Nanobody substitutions against an archaeal 4Fe-4S ferredoxin-type protein

The target was a 4Fe-4S ferredoxin-type domain-containing protein from a Candidatus Bathyarchaeota archaeon.

Target sequence: MTSEKSYILTEKCKRCEVCPPIQACPSKAFYRFDPDYPPVVDLEMCLGCGTCVETCPHKAVILKKPA

Starting nanobody, numbered sequentially along the chain: QVQLVESGGGLVQAGDSLRLSCAASGRTSSRDFMGWFRQALGKEREFVAVIDVRLGLTYYTDSVKGRFTISRDNAKNTVYLQMNSLKPEDTAVYYCARINPDYIGYLSSERNVDYWGQGTQVTVSS

Co-folded model of the target and the binder:
């Protein structure tokens, strides 16, 4: 595993009404079940581009190697 | 086109269990979200549970957490709702749903459903 993928730090996620990473992700790898739930990252769709790291205003998204 | 066929509804007593099944046929996408909604007489249809069929992740409305379990059998293209400790307020028509993979907002919103089953009645007597 040499590619980094998006990972959500749930302790930093503020569950914003509009989640910028969901709108900005070019491969649509982010989705949400419900407003009170953090987004989920589909690792197979994630391109590792880092757009989500820059677009989350609470710095709740990082890049890391999947387990 | 997707076709959804529910089964497993019926009349039971409070405290009983039922398992609903939803067999899916037709085309699927890489983002495959399935769920259950229910509508009691005189009320709006409400979200019950959703599953990401590919990843197995689930989410439930608060009133069923700990009692209902959504699951899948990908070999059979079937999603289940195991309903334990049923209460009279669980009485409703239960609808299987496929969520539009290009949804707007949240997966728990019925506005994002692109295919509905015909519904199966669950009646829980006291």

All structures and outcomes here reflect a computational model's reading of the interface, and none was measured in a lab.

The first step made F33I in the nanobody's CDR1. The starting design had no reliable placement on the target, so no contacts could be assigned to its Phe33. The prediction was no real change in binding. The smaller, branched isoleucine left the placement unresolved, and the starting design remained the parent sequence, the best so far and the basis for the next step.

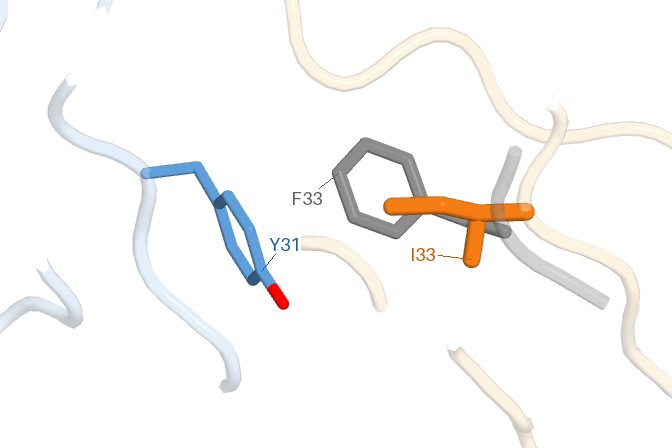
F33I near target Tyr31, with the old side chain in gray, the new one in orange and target residues in blue. Each close-up shows one of several predicted models, with close polar atoms joined by dashes; the discussion ignores those that don't recur across predictions.

D52L replaced a CDR2 aspartate that likewise had no known partner. The variant's predicted binding roughly paralleled that of the parent sequence. Trading a negative charge for a hydrophobic side chain did not settle the pose, and the substitution was not kept.

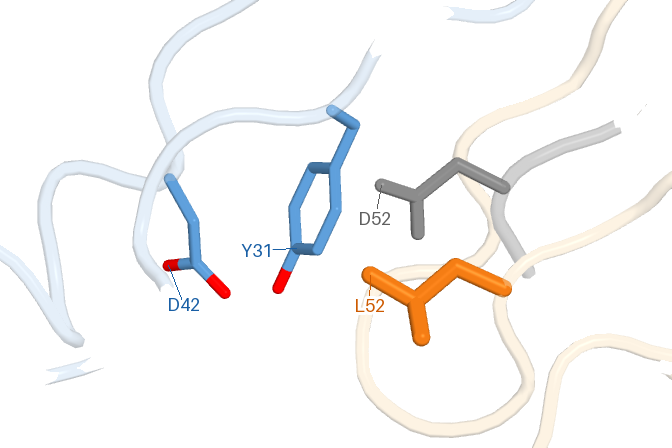
D52L with target Tyr31 and Asp42.

S108F changed a CDR3 serine whose contacts were also undefined. With it applied, modelled binding was reduced, and it was dropped. Phenylalanine adds bulk and removes a hydroxyl, but the pose was too uncertain to say which mattered.

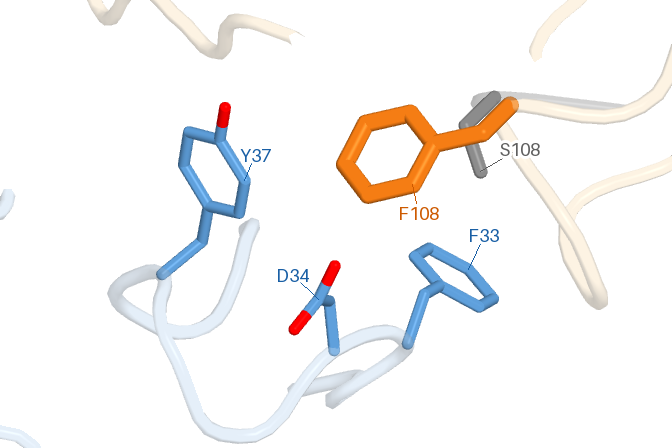
S108F with target Phe33, Asp34 and Tyr37, the old binder laid onto the new pose.

The next step paired Y59D in CDR2 with L107S in CDR3, neither at a position with established contacts. The predicted interface was less stable, so the parent sequence stayed. The variant had no dependable pose either. Both substitutions made a large side chain smaller and more polar, which may have cost packing surface, though their effects could not be separated.

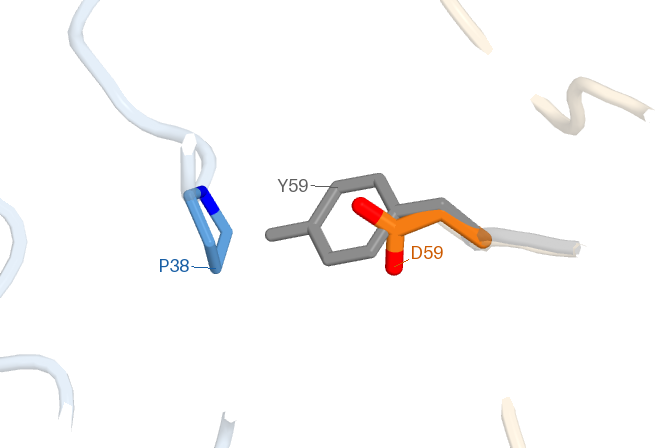
Y59D with target Pro38, the old binder laid onto the new pose.

R31A in CDR1 came together with Y59G in CDR2, again without known partners for the old residues. The model indicated a worse binder, still not firmly placed, and the pair was discarded. Removing most of the arginine and the whole tyrosine side chain plausibly left less to engage the target.

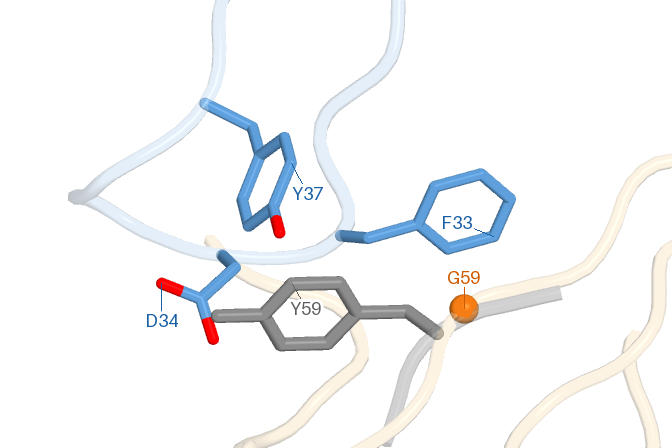
Y59G with target Phe33, Asp34 and Tyr37.

L57Y altered a CDR2 leucine with no assignable contacts. In the prediction, the variant bound about as well as the parent sequence. The larger aromatic side chain produced no clear docking arrangement and was not carried forward.

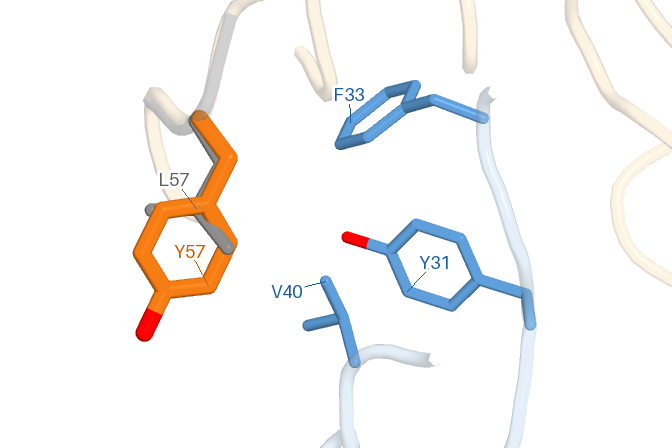
L57Y with target Tyr31, Phe33 and Val40.

R54L replaced a CDR2 arginine whose surroundings on the target were unresolved. Binding was predicted to be reduced, and the arginine was retained. Losing a positive charge could have mattered against a target with acidic loop residues, but there was no trustworthy pose to confirm this.

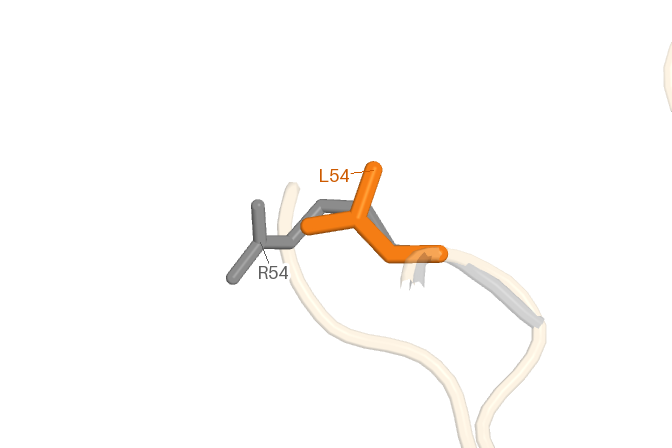
R54L, the old binder laid onto the new pose, with no target residue close enough to draw.

L107V shortened a CDR3 leucine that had no defined contacts. The modelled interface was about as stable as before. Valine preserved the hydrophobic character of the position without clarifying the pose, and the parent sequence was unchanged.

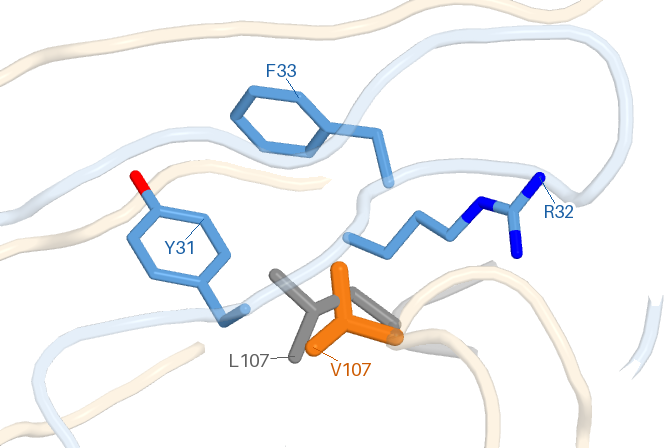
L107V with target Tyr31, Arg32 and Phe33.

F33T returned to the nanobody's Phe33 in CDR1, still without an identified partner. The result was a worse predicted binder, which was set aside. Threonine is smaller and more polar than phenylalanine, but its placement was too doubtful to reveal a cause.

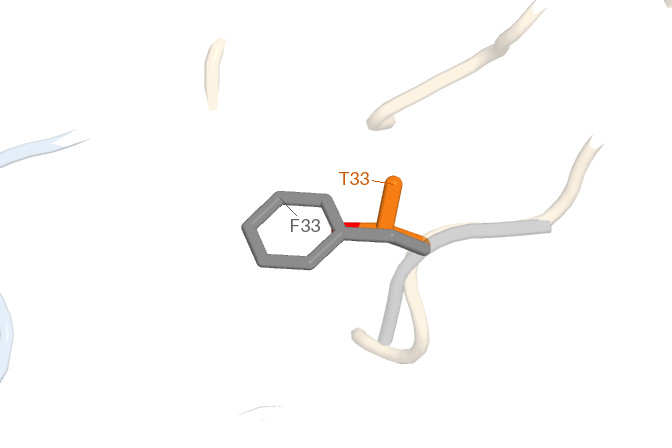
F33T, the old binder laid onto the new pose, with no target residue close enough to draw.

F33M replaced the same phenylalanine. This variant's computed binding underperformed the parent sequence, its pose stayed uncertain, and it was not kept. Since isoleucine had been tolerated and methionine was not, hydrophobicity alone did not seem to account for the results here.

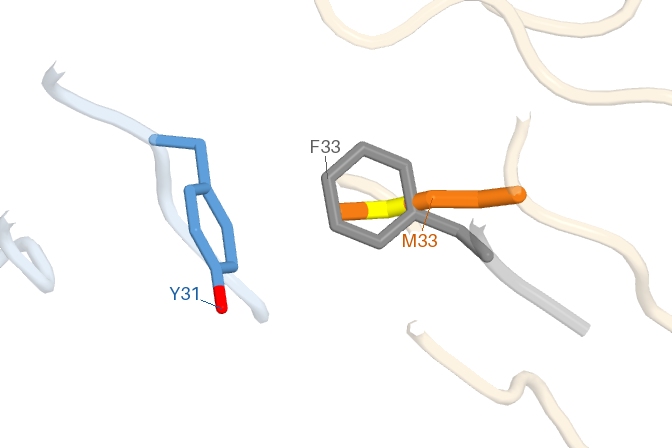
F33M with target Tyr31.

I104T changed a CDR3 isoleucine with no established contacts. With it applied, predicted binding was enhanced, and the variant became the parent sequence. The nanobody now had a credible pose, in which Thr104 just grazed Ile22 in a target helix. So light a contact did not explain the gain. The smaller, polar side chain may instead have let CDR3 adopt a more suitable shape.

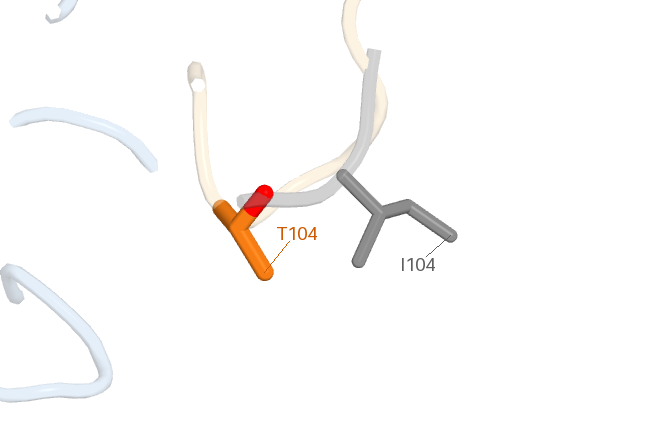
I104T, the old binder laid onto the new pose, with no target residue close enough to draw.

The following step combined Y59L in CDR2 with Y106F in CDR3. The nanobody's Tyr59 had rested against target Phe33, Asp34 and Tyr37 and hydrogen-bonded to Asp34. Its Tyr106 had lain against target Arg32, Asp34 and Pro35, with a hydrogen bond to the backbone of Glu17. The predicted interface was more stable, and both substitutions were carried forward.

Leu59 kept the same packing partners, while Phe106 kept its own and added target Phe33. The nanobody's Leu57 also came against target Val40. Both tyrosine hydrogen bonds were gone, which suggested that nonpolar fit around this target loop mattered more than the hydroxyls did. Neither substitution could be credited alone.

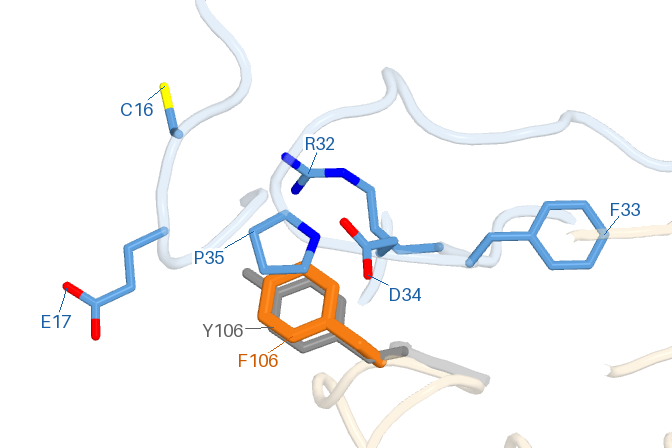
Y106F with target Cys16, Glu17, Arg32, Phe33, Asp34 and Pro35.

I99Y replaced a CDR3 isoleucine that made no persistent contact with the target. The model gave a better binder, which became the parent sequence. Tyr99 also stayed clear of the target, but the nanobody's Asp102 gained a salt bridge with target Lys28. The effect was probably indirect, perhaps through the larger ring supporting the CDR3 loop.

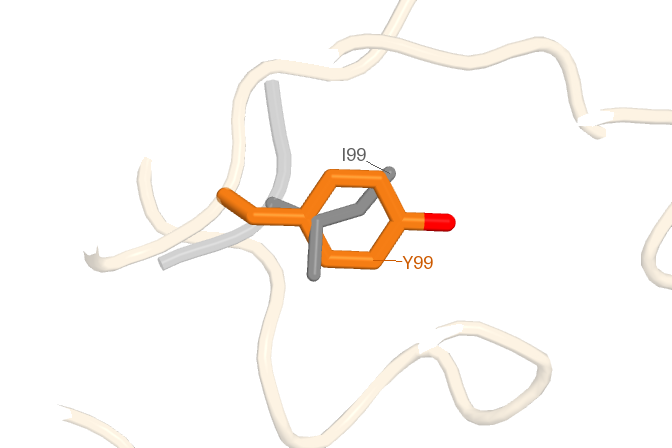
I99Y, with no target residue close enough to draw.

One step then introduced D32N in CDR1, T58F in CDR2, and Y103V and D114A in CDR3. Of the old residues, only Thr58 had reached the target, brushing its Phe33. The variant outperformed the parent sequence in predicted binding, and all four substitutions were kept.

Phe58 made the same faint contact and the other new residues made no lasting ones, while the nanobody's Arg31 gained a hydrogen bond to the backbone of target Phe30. The substituted residues' own contacts therefore did not explain the result. Loop shape, or the removal of two negative charges, may have contributed.

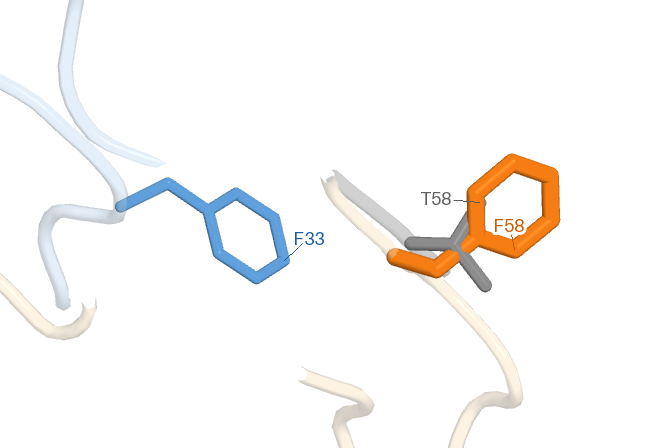
T58F with target Phe33.

D52Y changed the CDR2 aspartate that, in the parent sequence, packed against target Tyr31 and hydrogen-bonded to it, while sitting near the like charge of target Asp42. With this substitution, predicted binding was greatly reduced, and the aspartate was retained.

Tyr52 lay against target Tyr31 and Asp42 and hydrogen-bonded to Asp42 in place of Tyr31. Elsewhere, the nanobody's Arg31 lost its packing with target Met45, Leu57 with target Phe33, and Phe106 with target Glu17. The bulky ring probably pushed neighboring loops out of position, outweighing any relief of charge repulsion. The smaller leucine had been neutral here, although that was before a clear pose existed.

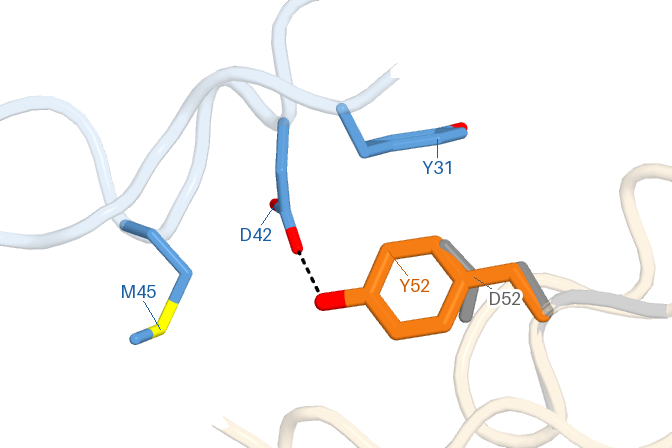
D52Y with target Tyr31, Asp42 and Met45.

Another step combined R31Y and F33Y in CDR1, L59I in CDR2 and G105Y in CDR3. The nanobody's Arg31 had hydrogen-bonded to the backbone of target Lys28 and Phe30 and packed against Lys28 and Met45. Its Phe33 had rested on target Tyr31, Leu59 had covered target Phe33, Asp34 and Tyr37, and Gly105 had skimmed target Arg32. The modelled interface was far less stable, and the parent sequence stayed.

The pose shifted. The new tyrosine at 31 held no steady contact, the one at 33 met target Phe33, and Ile59 no longer reached target Asp34. Tyr105 spread over target Arg32 through Pro35, the nanobody's Phe47 met target Tyr37, and Leu55 and Leu57 met target Tyr31. However, Asp52 lost its packing on that tyrosine, and Arg54 lost its salt bridge to target Asp42. The added packing apparently could not replace the polar anchors, though no single substitution could be blamed.

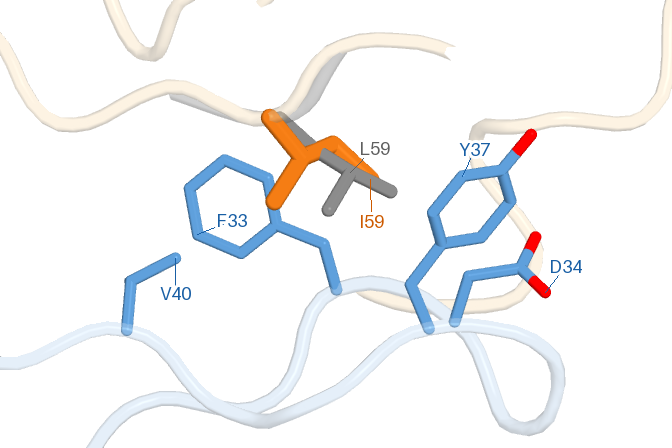
L59I with target Phe33, Asp34, Tyr37 and Val40, the old binder laid onto the new pose.

R31Y was also paired with L107E. The nanobody's Arg31 had gripped the target at Lys28, Phe30 and Met45. Leu107 in CDR3 had packed against target Tyr31 and Phe33 and formed main-chain hydrogen bonds with Arg32 and Phe33. The prediction was a much worse binder, and the pair was rejected. No reliable pose remained. Tyrosine could not reproduce arginine's hydrogen bonding, and glutamate would have put a charge against aromatic rings, so either could have been responsible.

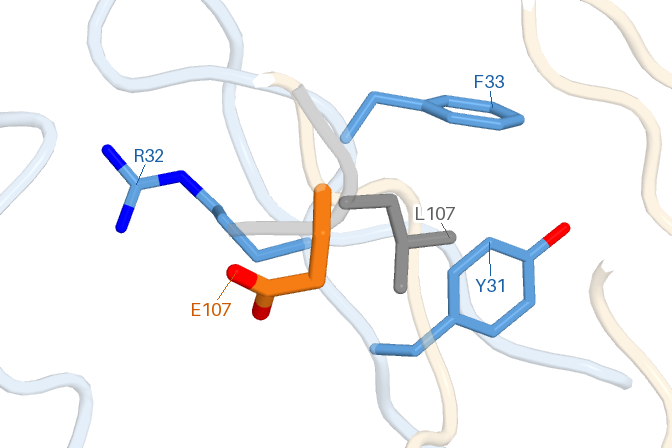
L107E with target Tyr31, Arg32 and Phe33, the variant laid onto the earlier design's pose.

R31Q in CDR1 was combined with D52Y and L57S in CDR2 and F106D in CDR3. Arg31 had the contacts just described, Asp52 had engaged target Tyr31, Leu57 had touched target Phe33, and Phe106 had lain across target Glu17 and Arg32 through Pro35. The variant's computed binding fell far below that of the parent sequence, and it was not kept.

The model could no longer place the nanobody with confidence. D52Y had already been damaging alone, so the other substitutions could not be judged individually. Aspartate at 106 was plausibly a further liability, given the nearby target Glu17 and Asp34.

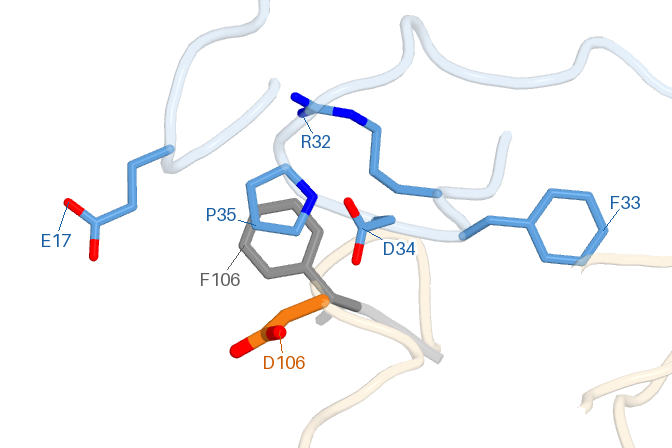
F106D with target Glu17, Arg32, Phe33, Asp34 and Pro35, the variant laid onto the earlier design's pose.

The best design overall carried D32N, T58F, Y59L, I99Y, Y103V, I104T, Y106F and D114A. It was predicted to bind far better than the starting design, with a confidently modelled interface.

Final sequence: QVQLVESGGGLVQAGDSLRLSCAASGRTSSRNFMGWFRQALGKEREFVAVIDVRLGLFLYTDSVKGRFTISRDNAKNTVYLQMNSLKPEDTAVYYCARYNPDVTGFLSSERNVAYWGQGTQVTVSS

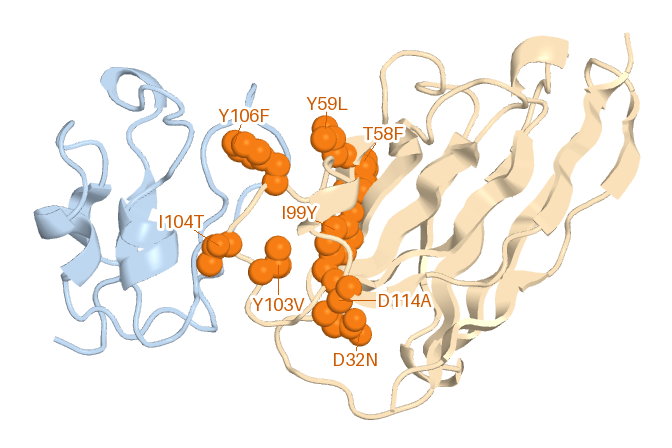
The whole final complex, with the target in pale blue, the nanobody in pale orange and side chains that differ from the start as orange spheres.

Taken together, the predictions favored a binder that covered the target loop from Tyr31 to Tyr37 with nonpolar side chains. The nanobody's Val50, Leu57, Leu59, Phe106 and Leu107 gathered around target Phe33, while its own Phe33 and Leu107 met target Tyr31. Leu107 and Ser108 paired their backbone with that loop, and Ser108 also hydrogen-bonded to target Asp34, a role suited to a small polar residue.

Around this patch, the predictions favored arginine at nanobody position 31 for the backbone of target Lys28 and Phe30, and arginine at 54 for salt bridges to target Asp42 and Glu44. They also favored the compact Asp52 over tyrosine beside target Tyr31, threonine at 104 against target Ile22, and tyrosine at 99 away from the interface. They argued against bulky rings at 52 and 108 and against removing Arg54. Replacing Arg31, or putting acidic residues at 59, 106 or 107, also appeared best avoided, although those changes were only tried alongside others.